Biochemist: The target is the antitoxin Xre/MbcA/ParS-like toxin-binding domain-containing protein from Bradyrhizobium.

Target sequence: MTRNEYVRHSKEHALSLLKAGRAHEAVAWMMTNMRVSPSFRIPREIHAIGICAAAANDAAGVRAYIEGFV

Starting antibody Fv, numbered sequentially along each chain: VH: EVQLVESGGGLVQPGGSLRLSCAASGYTSSVAEMHWVRQAPGKGLEWIGGIGIQNGGTIFSPKFKGRFTISADTSKNTAYLQMNSLRAEDTAVYYCAREELFTFEEYWGQGTLVTVSS VL: DIQMTQSPSSLSASVGDRVTITCRASSSNKYLSPHWYQQKPGKAPKLLIYSYNKLASGVPSRFSGSRSGTDFTLTISSLQPEDFATYYCQQDYGLDTFGQGTKVEIK

The two are predicted to dock like this:
Amino acid sequence: MTRNEYVRHSKEHALSLLKAGRAHEAVAWMMTNMRVSPSFRIPREIHAIGICAAAANDAAGVRAYIEGFV
Amino acid sequence: EVQLVESGGGLVQPGGSLRLSCAASGYTSSVAEMHWVRQAPGKGLEWIGGIGIQNGGTIFSPKFKGRFTISADTSKNTAYLQMNSLRAEDTAVYYCAREELFTFEEYWGQGTLVTVSS
Amino acid sequence: DIQMTQSPSSLSASVGDRVTITCRASSSNKYLSPHWYQQKPGKAPKLLIYSYNKLASGVPSRFSGSRSGTDFTLTISSLQPEDFATYYCQQDYGLDTFGQGTKVEIK
């Protein structure tokens, strides 16, 4: 699986969790996949944005966090 | 408080295999990483690799890829390091570390000694 | 992957001295945010500084971290007897790597 496919699949699942109202789980899924990916890790400062949005019940903020990965 | 206990260290012949365990106790979450780090006598820290508890994904230092594998059993809250084709230079204390990703808390075990010698 | 070159490899200092230890990254990346660890003999490493300048829980304020370009610095403002240890930097952007360590000995 390429990095682009991995990121796309990770985003698709995270967005499905978000649409189901499971914002905390959506962030957990996205963060975990972007930290322990087949290719390399993404620094934790990037993920703080998603953590804070979920804590505030900010679904639009969580979506922006997820959609921001490339 | 999270506690980590490594086990499975000991004396092994060159060319042999060994499996280390790292059992976590206390409050833990599925949003965590488990890492293996080793330290040869009198030397520095060397990262081996890690596993994401939620997704089972692994990442390795290129030095160890192919000889070492990492797995986890979430039902036992335990991570494993499988080491194959061991050599004298693999003699070290092997630490496990757990990073809780939402809180940035980090926990280390006390290490287990692996000696590869005749 | 990014290599961290740590200097010095060892130093001796007196209680009360200001001590600095540097890690240099092999390439420039604005997202580099290395961590700093303290390790005492026979013990596991202990996190001191995360994200290059944030103090870990329970760590005394005499420890601080800073960045200048690709150089990351750990500073101990007034060395205490309990600070005798080996210090490591670690980065985790991409693959994890540790610096080779700096042994601080109390004179």
């Amino acid at each position: 699986m390429t990095r682009n496919e991995y990121v796309r699949h990770s985003k698709e699942h995270a967005l499905s969790l978000l649409k189901a109202g499971r914002a905390h789980e959506a962030v957990a899924w996205m963060m975990t996949n972007m930290r322990v990916s087949p290719s390399f890790r993404i620094p934790r400062e990037i993920h703080a944005i998603g953590i804070c949005a979920a804590a505030a019940n900010d679904a639009a903020g969580v979506r922006a966090y997820i959609e921001g990965f490339v | 408080e999270v506690q980590l206990v490594e086990s499975g260290g000991g004396l092994v012949q060159p060319g042999g295999s060994l499996r280390l365990s790292c059992a976590a106790s206390g409050y833990t979450s599925s949003v965590a990483e488990m890492h293996w780090v080793r330290q040869a006598p009198g030397k520095g820290l060397e990262w081996i690799g890690g596993i994401g508890i939620q997704n089972g994904g692994t990442i390795f230092s290129p030095k160890f890829k192919g000889r070492f594998t990492i797995s986890a059993d979430t039902s036992k809250n335990t991570a494993y390091l499988q080491m194959n084709s061991l050599r004298a230079e693999d003699t070290a204390v092997y630490y496990c570390a757990r990073e809780e990703l939402f809180t940035f808390e980090e926990y280390w075990g006390q290490g287990t000694l692996v000696t590869v010698s005749s | 992957d990014i290599q961290m070159t740590q200097s010095p490899s060892s130093l001796s200092a007196s209680v009360g001295d200001r001590v600095t230890i540097t890690c240099r990254a092999s390439s420039s990346n604005k997202y580099l945010s290395p961590h700093w660890y303290q390790q005492k003999p026979g013990k596991a490493p202990k996190l001191l500084i995360y994200s290059y300048n944030k103090l870990a829980s329970g760590v005394p304020s005499r420890f601080s971290g800073s960045r200048s370009g690709t150089d990351f610095t750990l500073t101990i403002s007034s060395l205490q007897p309990e600070d005798f240890a080996t210090y490591y930097c670690q980065q985790d952007y991409g693959l994890d790597t540790f610096g080779q360590g700096t042994k601080v000995e109390i004179k």

Structural biologist: Every structure and outcome here is computed rather than measured, with each effect judged by comparing predicted interfaces.

Biochemist: The first step is heavy-chain Thr103→Ser. What does it do?

Structural biologist: Predicted binding is unchanged. Neither side chain at this CDR-H3 position keeps a steady contact with the target, so the lost methyl group probably matters little. Elsewhere, heavy-chain Glu99 gains a salt bridge to target Arg44, while light-chain Asp92 loses one to target Arg41. The starting design remains the reference, the best design so far, on which each new swap is made and against which it is judged.

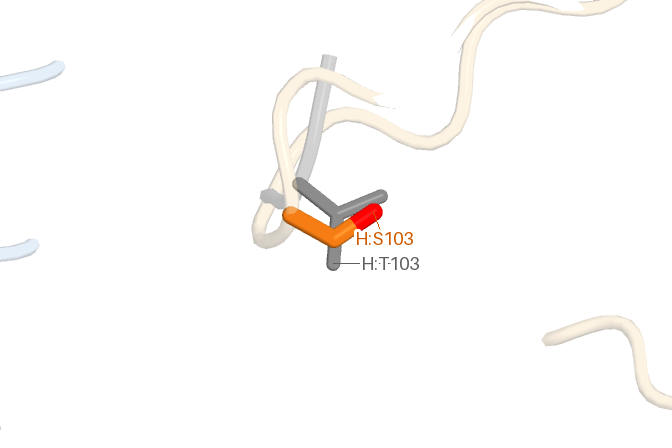
Heavy-chain Thr103→Ser, with the old side chain gray and the new one orange; target residues, blue in close-ups, are too distant to be drawn here. Dashes in these pictures mark polar contacts in a single prediction; a bond that most other predictions lack is treated as absent in the text.

Biochemist: What about heavy-chain Val31→Tyr, in CDR-H1?

Structural biologist: The swap is predicted to be neutral. Valine rests against target Ala28, and the much larger tyrosine does the same without finding another partner. Some contacts appear elsewhere, including heavy-chain Ile59 against target Pro38, but they bring no net benefit, and valine stays.

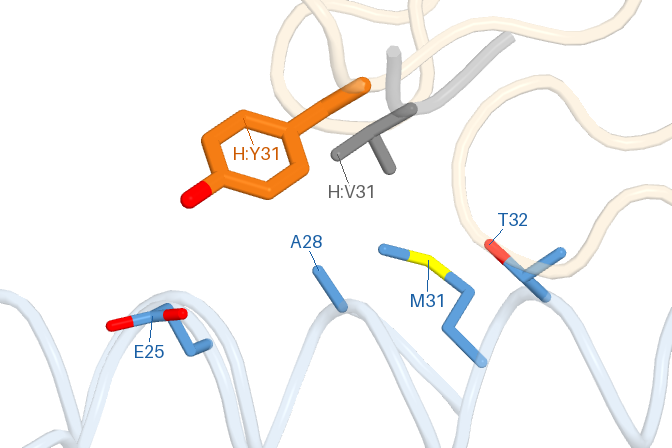
Heavy-chain Val31→Tyr beside target Glu25, Ala28, Met31 and Thr32.

Biochemist: How does light-chain Tyr31→Leu fare?

Structural biologist: The modelled interface improves. In CDR-L1, tyrosine lies against target Pro43 and Ile46, whereas leucine keeps only Ile46, a good match for an aliphatic side chain. Meanwhile, heavy-chain Gln54 meets target Ala28, heavy-chain Phe104 meets target Ile51, and heavy-chain Glu99 pairs with target Arg44. The smaller residue may let the heavy chain settle closer. This design becomes the reference.

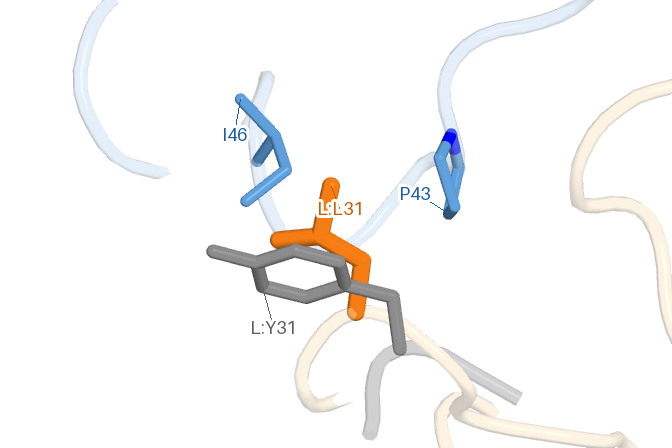
Light-chain Tyr31→Leu with target Pro43 and Ile46.

Biochemist: And heavy-chain Phe102→His, in CDR-H3?

Structural biologist: Predicted binding is reduced. Phenylalanine sits in a largely hydrophobic helical patch formed by target His24, Val27, Ala28, Met31 and Ile51. Histidine loses Val27 and only grazes the others. Its smaller, more polar ring seems a poor fit for that surface, and a new backbone hydrogen bond from heavy-chain Phe104 to target Arg44 does not make up the difference.

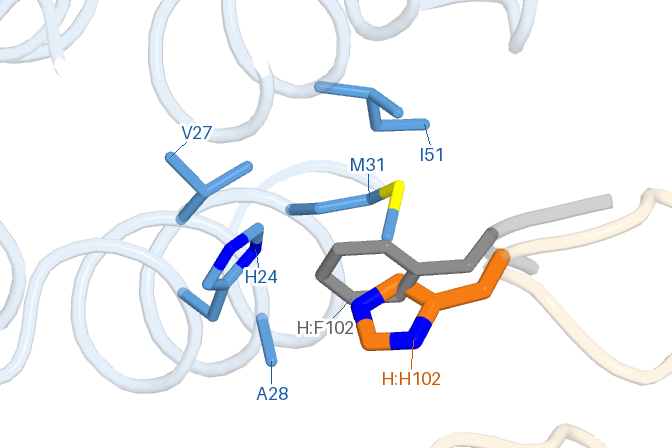
Heavy-chain Phe102→His among target His24, Val27, Ala28, Met31 and Ile51.

Biochemist: What happens with heavy-chain Glu99→Arg?

Structural biologist: The modelled interface deteriorates sharply. This CDR-H3 glutamate forms salt bridges with target Arg35 and Arg44. With arginine, the prediction cannot place the antibody reliably, so there are no new contacts to describe. The likely cause is charge reversal, which removes those bridges and sets a positive group among the target's arginines.

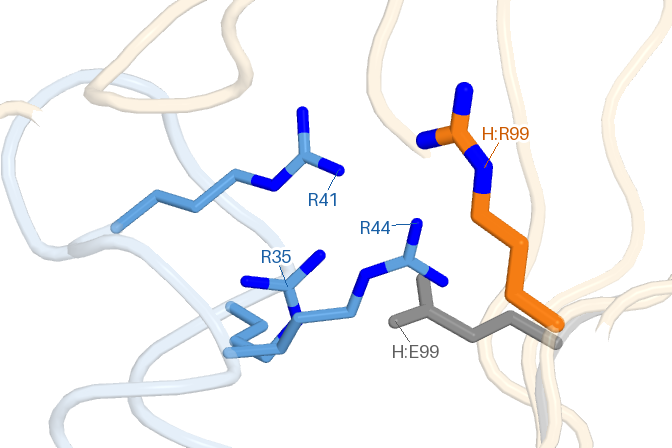
Heavy-chain Glu99→Arg with target Arg35, Arg41 and Arg44.

Biochemist: What does heavy-chain Val31→Pro give?

Structural biologist: It comes out behind in the prediction. Proline still touches target Ala28, as valine does, but heavy-chain Gln54 loses a hydrogen bond to target Thr32, while heavy-chain Ile59 picks up target Val36. Since tyrosine is tolerated here, I suspect proline's backbone constraint on the loop more than its size.

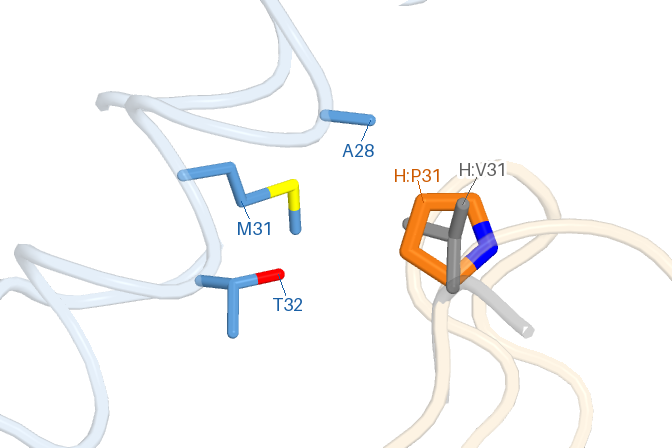
Heavy-chain Val31→Pro near target Ala28, Met31 and Thr32.

Biochemist: In CDR-H2, how about heavy-chain Ile59→Tyr?

Structural biologist: That is predicted to be strongly deleterious. In the reference, isoleucine nestles against Phe40 and Arg41 in a target loop. The tyrosine variant has no dependable bound arrangement. Its long, rigid ring may not fit the space that isoleucine occupies, though that is only an inference.

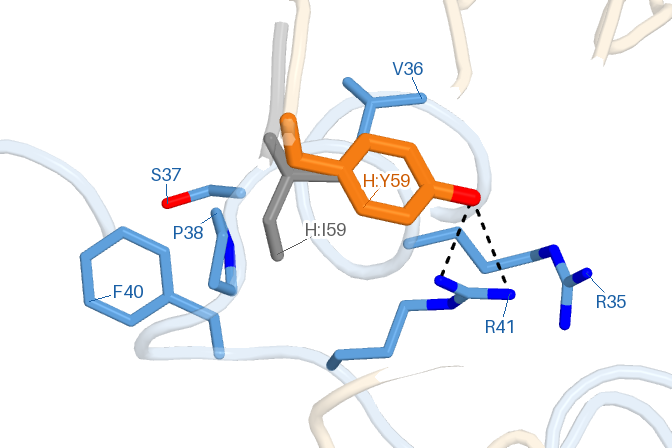
Heavy-chain Ile59→Tyr alongside target Arg35, Val36, Ser37, Pro38, Phe40 and Arg41.

Biochemist: The next step is light-chain Gly94→Ser, in CDR-L3.

Structural biologist: Predicted binding is reduced. Glycine makes a backbone-to-backbone hydrogen bond with target Arg41. Serine merely brushes target Ser39, and that bond passes to light-chain Tyr93. Farther away, heavy-chain Phe102 loses target His24 and light-chain Asp92 loses target Pro43. Although other contacts form, the shifted backbone pairing may seat the antibody less well.

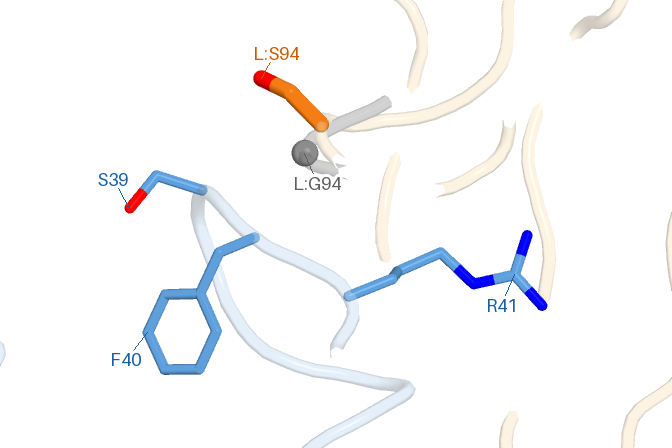
Light-chain Gly94→Ser with target Ser39, Phe40 and Arg41.

Biochemist: Where does heavy-chain Phe102→Leu land?

Structural biologist: Behind the reference in the prediction. Of the patch that phenylalanine covers, leucine reaches only target Ile51, giving up His24, Val27, Ala28 and Met31. Together with the histidine result, this suggests that neither hydrophobicity nor a ring is enough alone: the site seems to prefer a broad, nonpolar aromatic face.

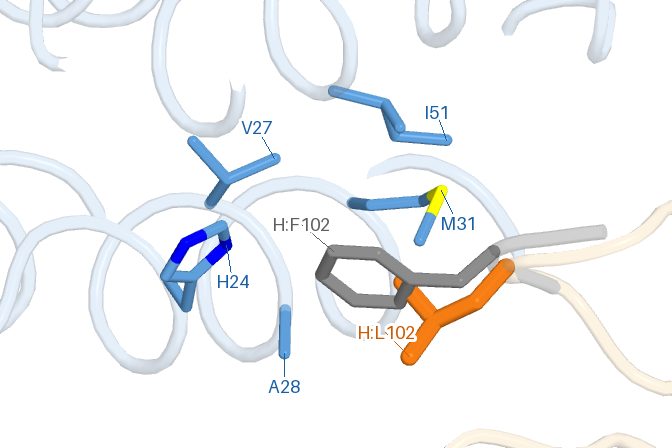
Heavy-chain Phe102→Leu among target His24, Val27, Ala28, Met31 and Ile51.

Biochemist: And heavy-chain Ile59→Ser?

Structural biologist: Predicted binding is greatly reduced. Isoleucine leans on target Phe40 and Arg41, but with serine no trustworthy complex emerges. A small polar side chain presumably cannot supply that packing. With tyrosine also far behind, the position appears to need something close to isoleucine in size and hydrophobicity.

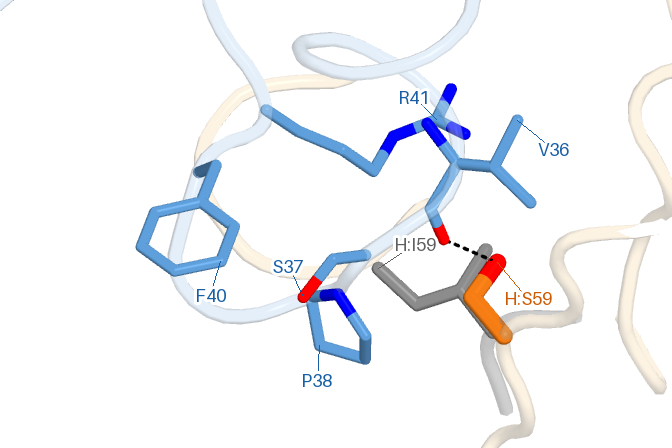
Heavy-chain Ile59→Ser beside target Val36, Ser37, Pro38, Phe40 and Arg41.

Biochemist: What is the effect of heavy-chain Asn55→Tyr?

Structural biologist: The modelled interface deteriorates badly. This CDR-H2 asparagine sits against target Thr32 and hydrogen-bonds to target Asn33. With tyrosine, the binding geometry becomes too uncertain to read. A bulky ring probably cannot reproduce the close polar contact of a short amide.

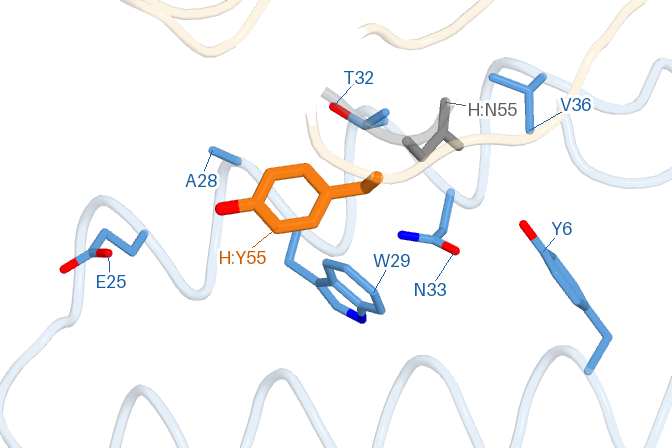
Heavy-chain Asn55→Tyr with target residues including Trp29, Thr32, Asn33 and Val36.

Biochemist: And heavy-chain Asn55→Asp, at the same position?

Structural biologist: It also falls far behind in the prediction, with no reliable placement on the target. Aspartate is nearly the same shape as asparagine, so bulk cannot explain both results. It adds a negative charge and lacks the amide's hydrogen-bond donor, which suggests that the site by target Thr32 and Asn33 favors a compact, neutral donor.

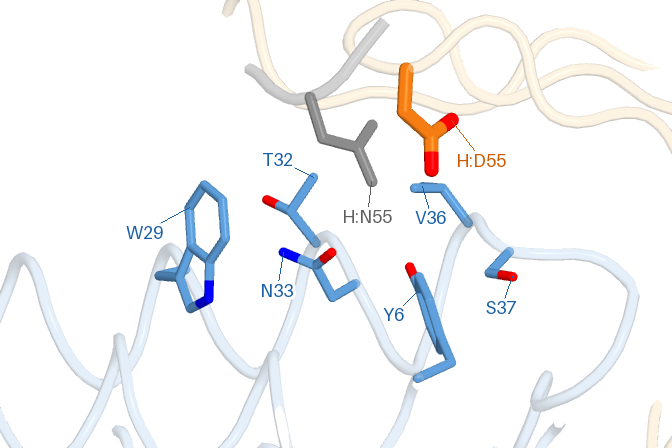
Heavy-chain Asn55→Asp near target Tyr6, Trp29, Thr32, Asn33, Val36 and Ser37.

Biochemist: How does light-chain Gly94→Lys compare with the reference?

Structural biologist: They come out about level in the prediction. Lysine keeps glycine's backbone hydrogen bond to target Arg41 and adds contact with target Phe40, to no clear advantage. There is evidently room for a side chain, so serine's setback is unlikely to be simple crowding. The swap is not kept.

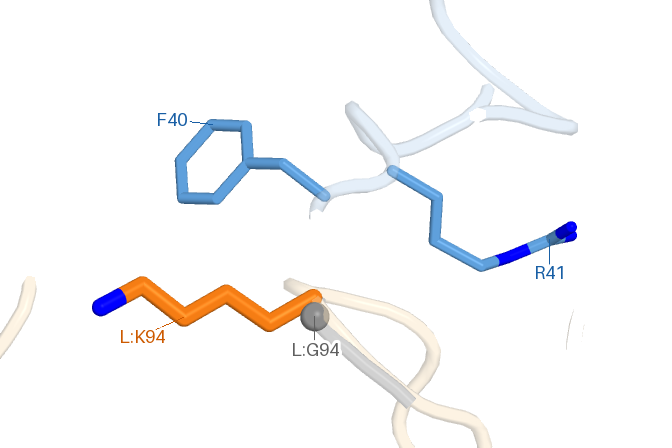
Light-chain Gly94→Lys with target Phe40 and Arg41.

Biochemist: What about light-chain Gly94→Asn?

Structural biologist: Predicted binding is improved. Asparagine makes the same backbone hydrogen bond to target Arg41 as glycine, and elsewhere heavy-chain Phe104 loses contact with target Ala48, so the contacts do not explain the gain. Asn94 joins Leu31 in the light chain of the new reference.

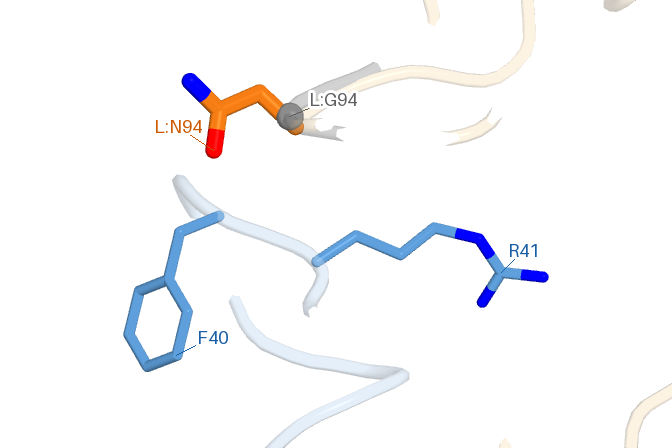
Light-chain Gly94→Asn with target Phe40 and Arg41.

Biochemist: Next door, what does light-chain Tyr93→Phe do?

Structural biologist: It is predicted to be neutral. Either ring lies against target Pro43, a common pairing of an aromatic residue with proline. The hydroxyl appears to contribute little, and the reference keeps tyrosine.

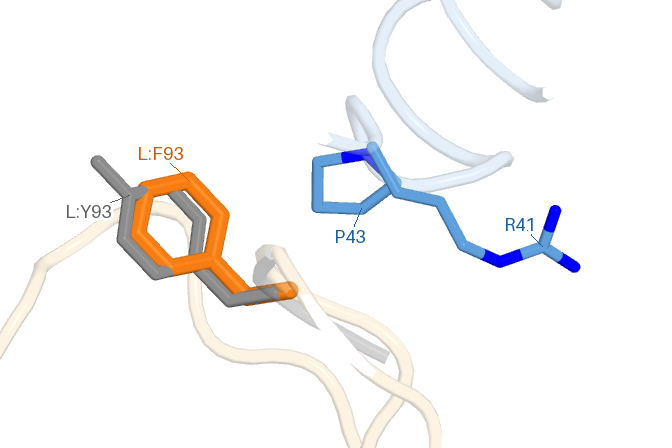
Light-chain Tyr93→Phe beside target Arg41 and Pro43.

Biochemist: How does heavy-chain Gln54→Leu turn out?

Structural biologist: The modelled interface improves greatly. Glutamine at this CDR-H2 position touches target Ala28 and Trp29; leucine keeps both and adds Thr32. That helical face offers methyl groups and an indole ring, so a nonpolar side chain plausibly covers it without the cost of stripping water from an amide. Leucine is carried forward into the reference.

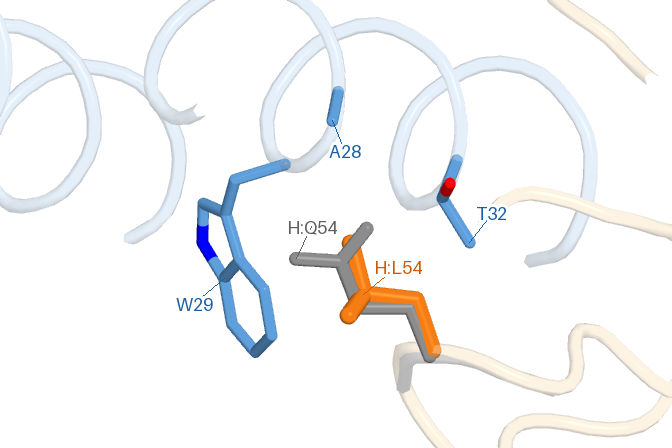
Heavy-chain Gln54→Leu with target Ala28, Trp29 and Thr32.

Biochemist: And light-chain Tyr50→Phe, in the framework?

Structural biologist: Predicted binding is essentially unchanged. Both residues make only glancing contact with target Arg44, so removing the hydroxyl probably disturbs little. Tyrosine stays.

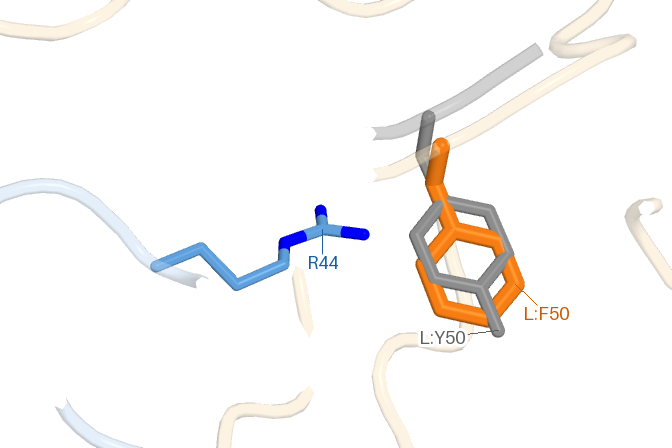
Light-chain Tyr50→Phe near target Arg44.

Biochemist: What comes of heavy-chain Glu99→Asp?

Structural biologist: This step is predicted to be neutral. Glutamate bridges target Arg35 and Arg44, while the shorter aspartate pairs only with Arg44. Heavy-chain Glu100 and Leu101 gain backbone hydrogen bonds to that arginine, but heavy-chain Glu106 and light-chain His35 lose their contacts with it, and heavy-chain Leu101 comes away from target Arg35. With the negative charge preserved, gains and losses seem to cancel. Glutamate is retained.

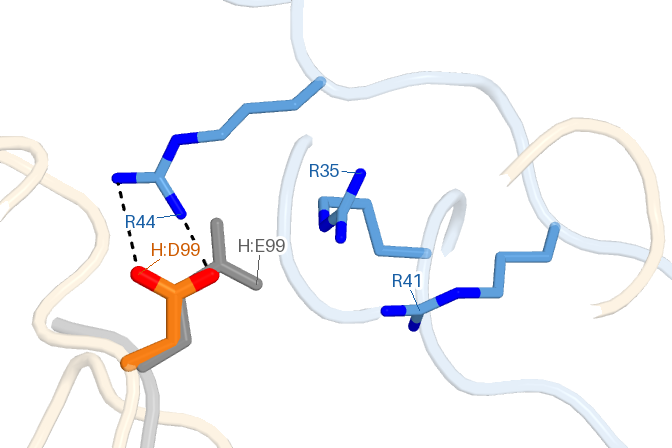
Heavy-chain Glu99→Asp with target Arg35, Arg41 and Arg44.

Biochemist: Which design is best overall?

Structural biologist: The one carrying light-chain Tyr31→Leu, light-chain Gly94→Asn and heavy-chain Gln54→Leu. It comes out far ahead of the start in the prediction, and its interface is modelled with confidence.

Its sequence is: VH: EVQLVESGGGLVQPGGSLRLSCAASGYTSSVAEMHWVRQAPGKGLEWIGGIGILNGGTIFSPKFKGRFTISADTSKNTAYLQMNSLRAEDTAVYYCAREELFTFEEYWGQGTLVTVSS VL: DIQMTQSPSSLSASVGDRVTITCRASSSNKLLSPHWYQQKPGKAPKLLIYSYNKLASGVPSRFSGSRSGTDFTLTISSLQPEDFATYYCQQDYNLDTFGQGTKVEIK

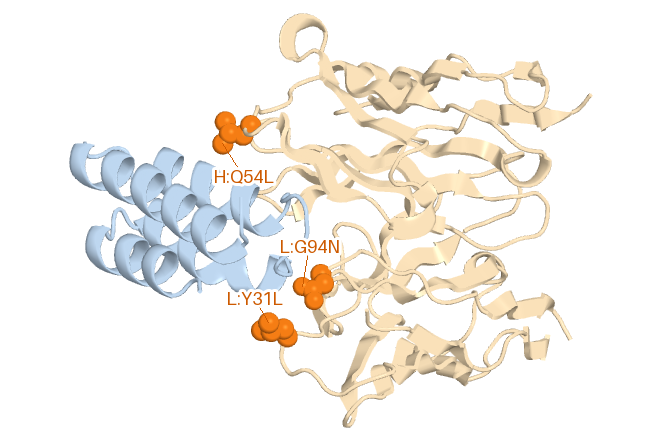
The whole final complex, with the target pale blue, the binder pale orange and the side chains that differ from the start as orange spheres.

Biochemist: So what does this target want from a binder?

Structural biologist: The predictions favor nonpolar cover for its helices: phenylalanine at heavy-chain 102 over the patch around target Met31 and Ile51, leucine at heavy-chain 54 against target Ala28, Trp29 and Thr32, and leucine at light-chain 31 beside target Ile46. They also favor acidic partners for its arginines. In the final model, heavy-chain Glu33, Glu99 and Glu106 and light-chain Asp92 and Asp96 share target Arg35, Arg41 and Arg44 among them, although only Glu99 is probed directly, and there aspartate serves about as well.

Heavy-chain 55 does best with asparagine's neutral amide, and heavy-chain 59 with isoleucine. Along the target's loop, either tyrosine or phenylalanine at light-chain 93 suits target Pro43, and asparagine is preferred at light-chain 94, with its backbone bonded to target Arg41.

The predictions argue most strongly against arginine at heavy-chain 99, tyrosine or aspartate at heavy-chain 55, and tyrosine or serine at heavy-chain 59. They also disfavor histidine or leucine at heavy-chain 102, proline at heavy-chain 31 and serine at light-chain 94.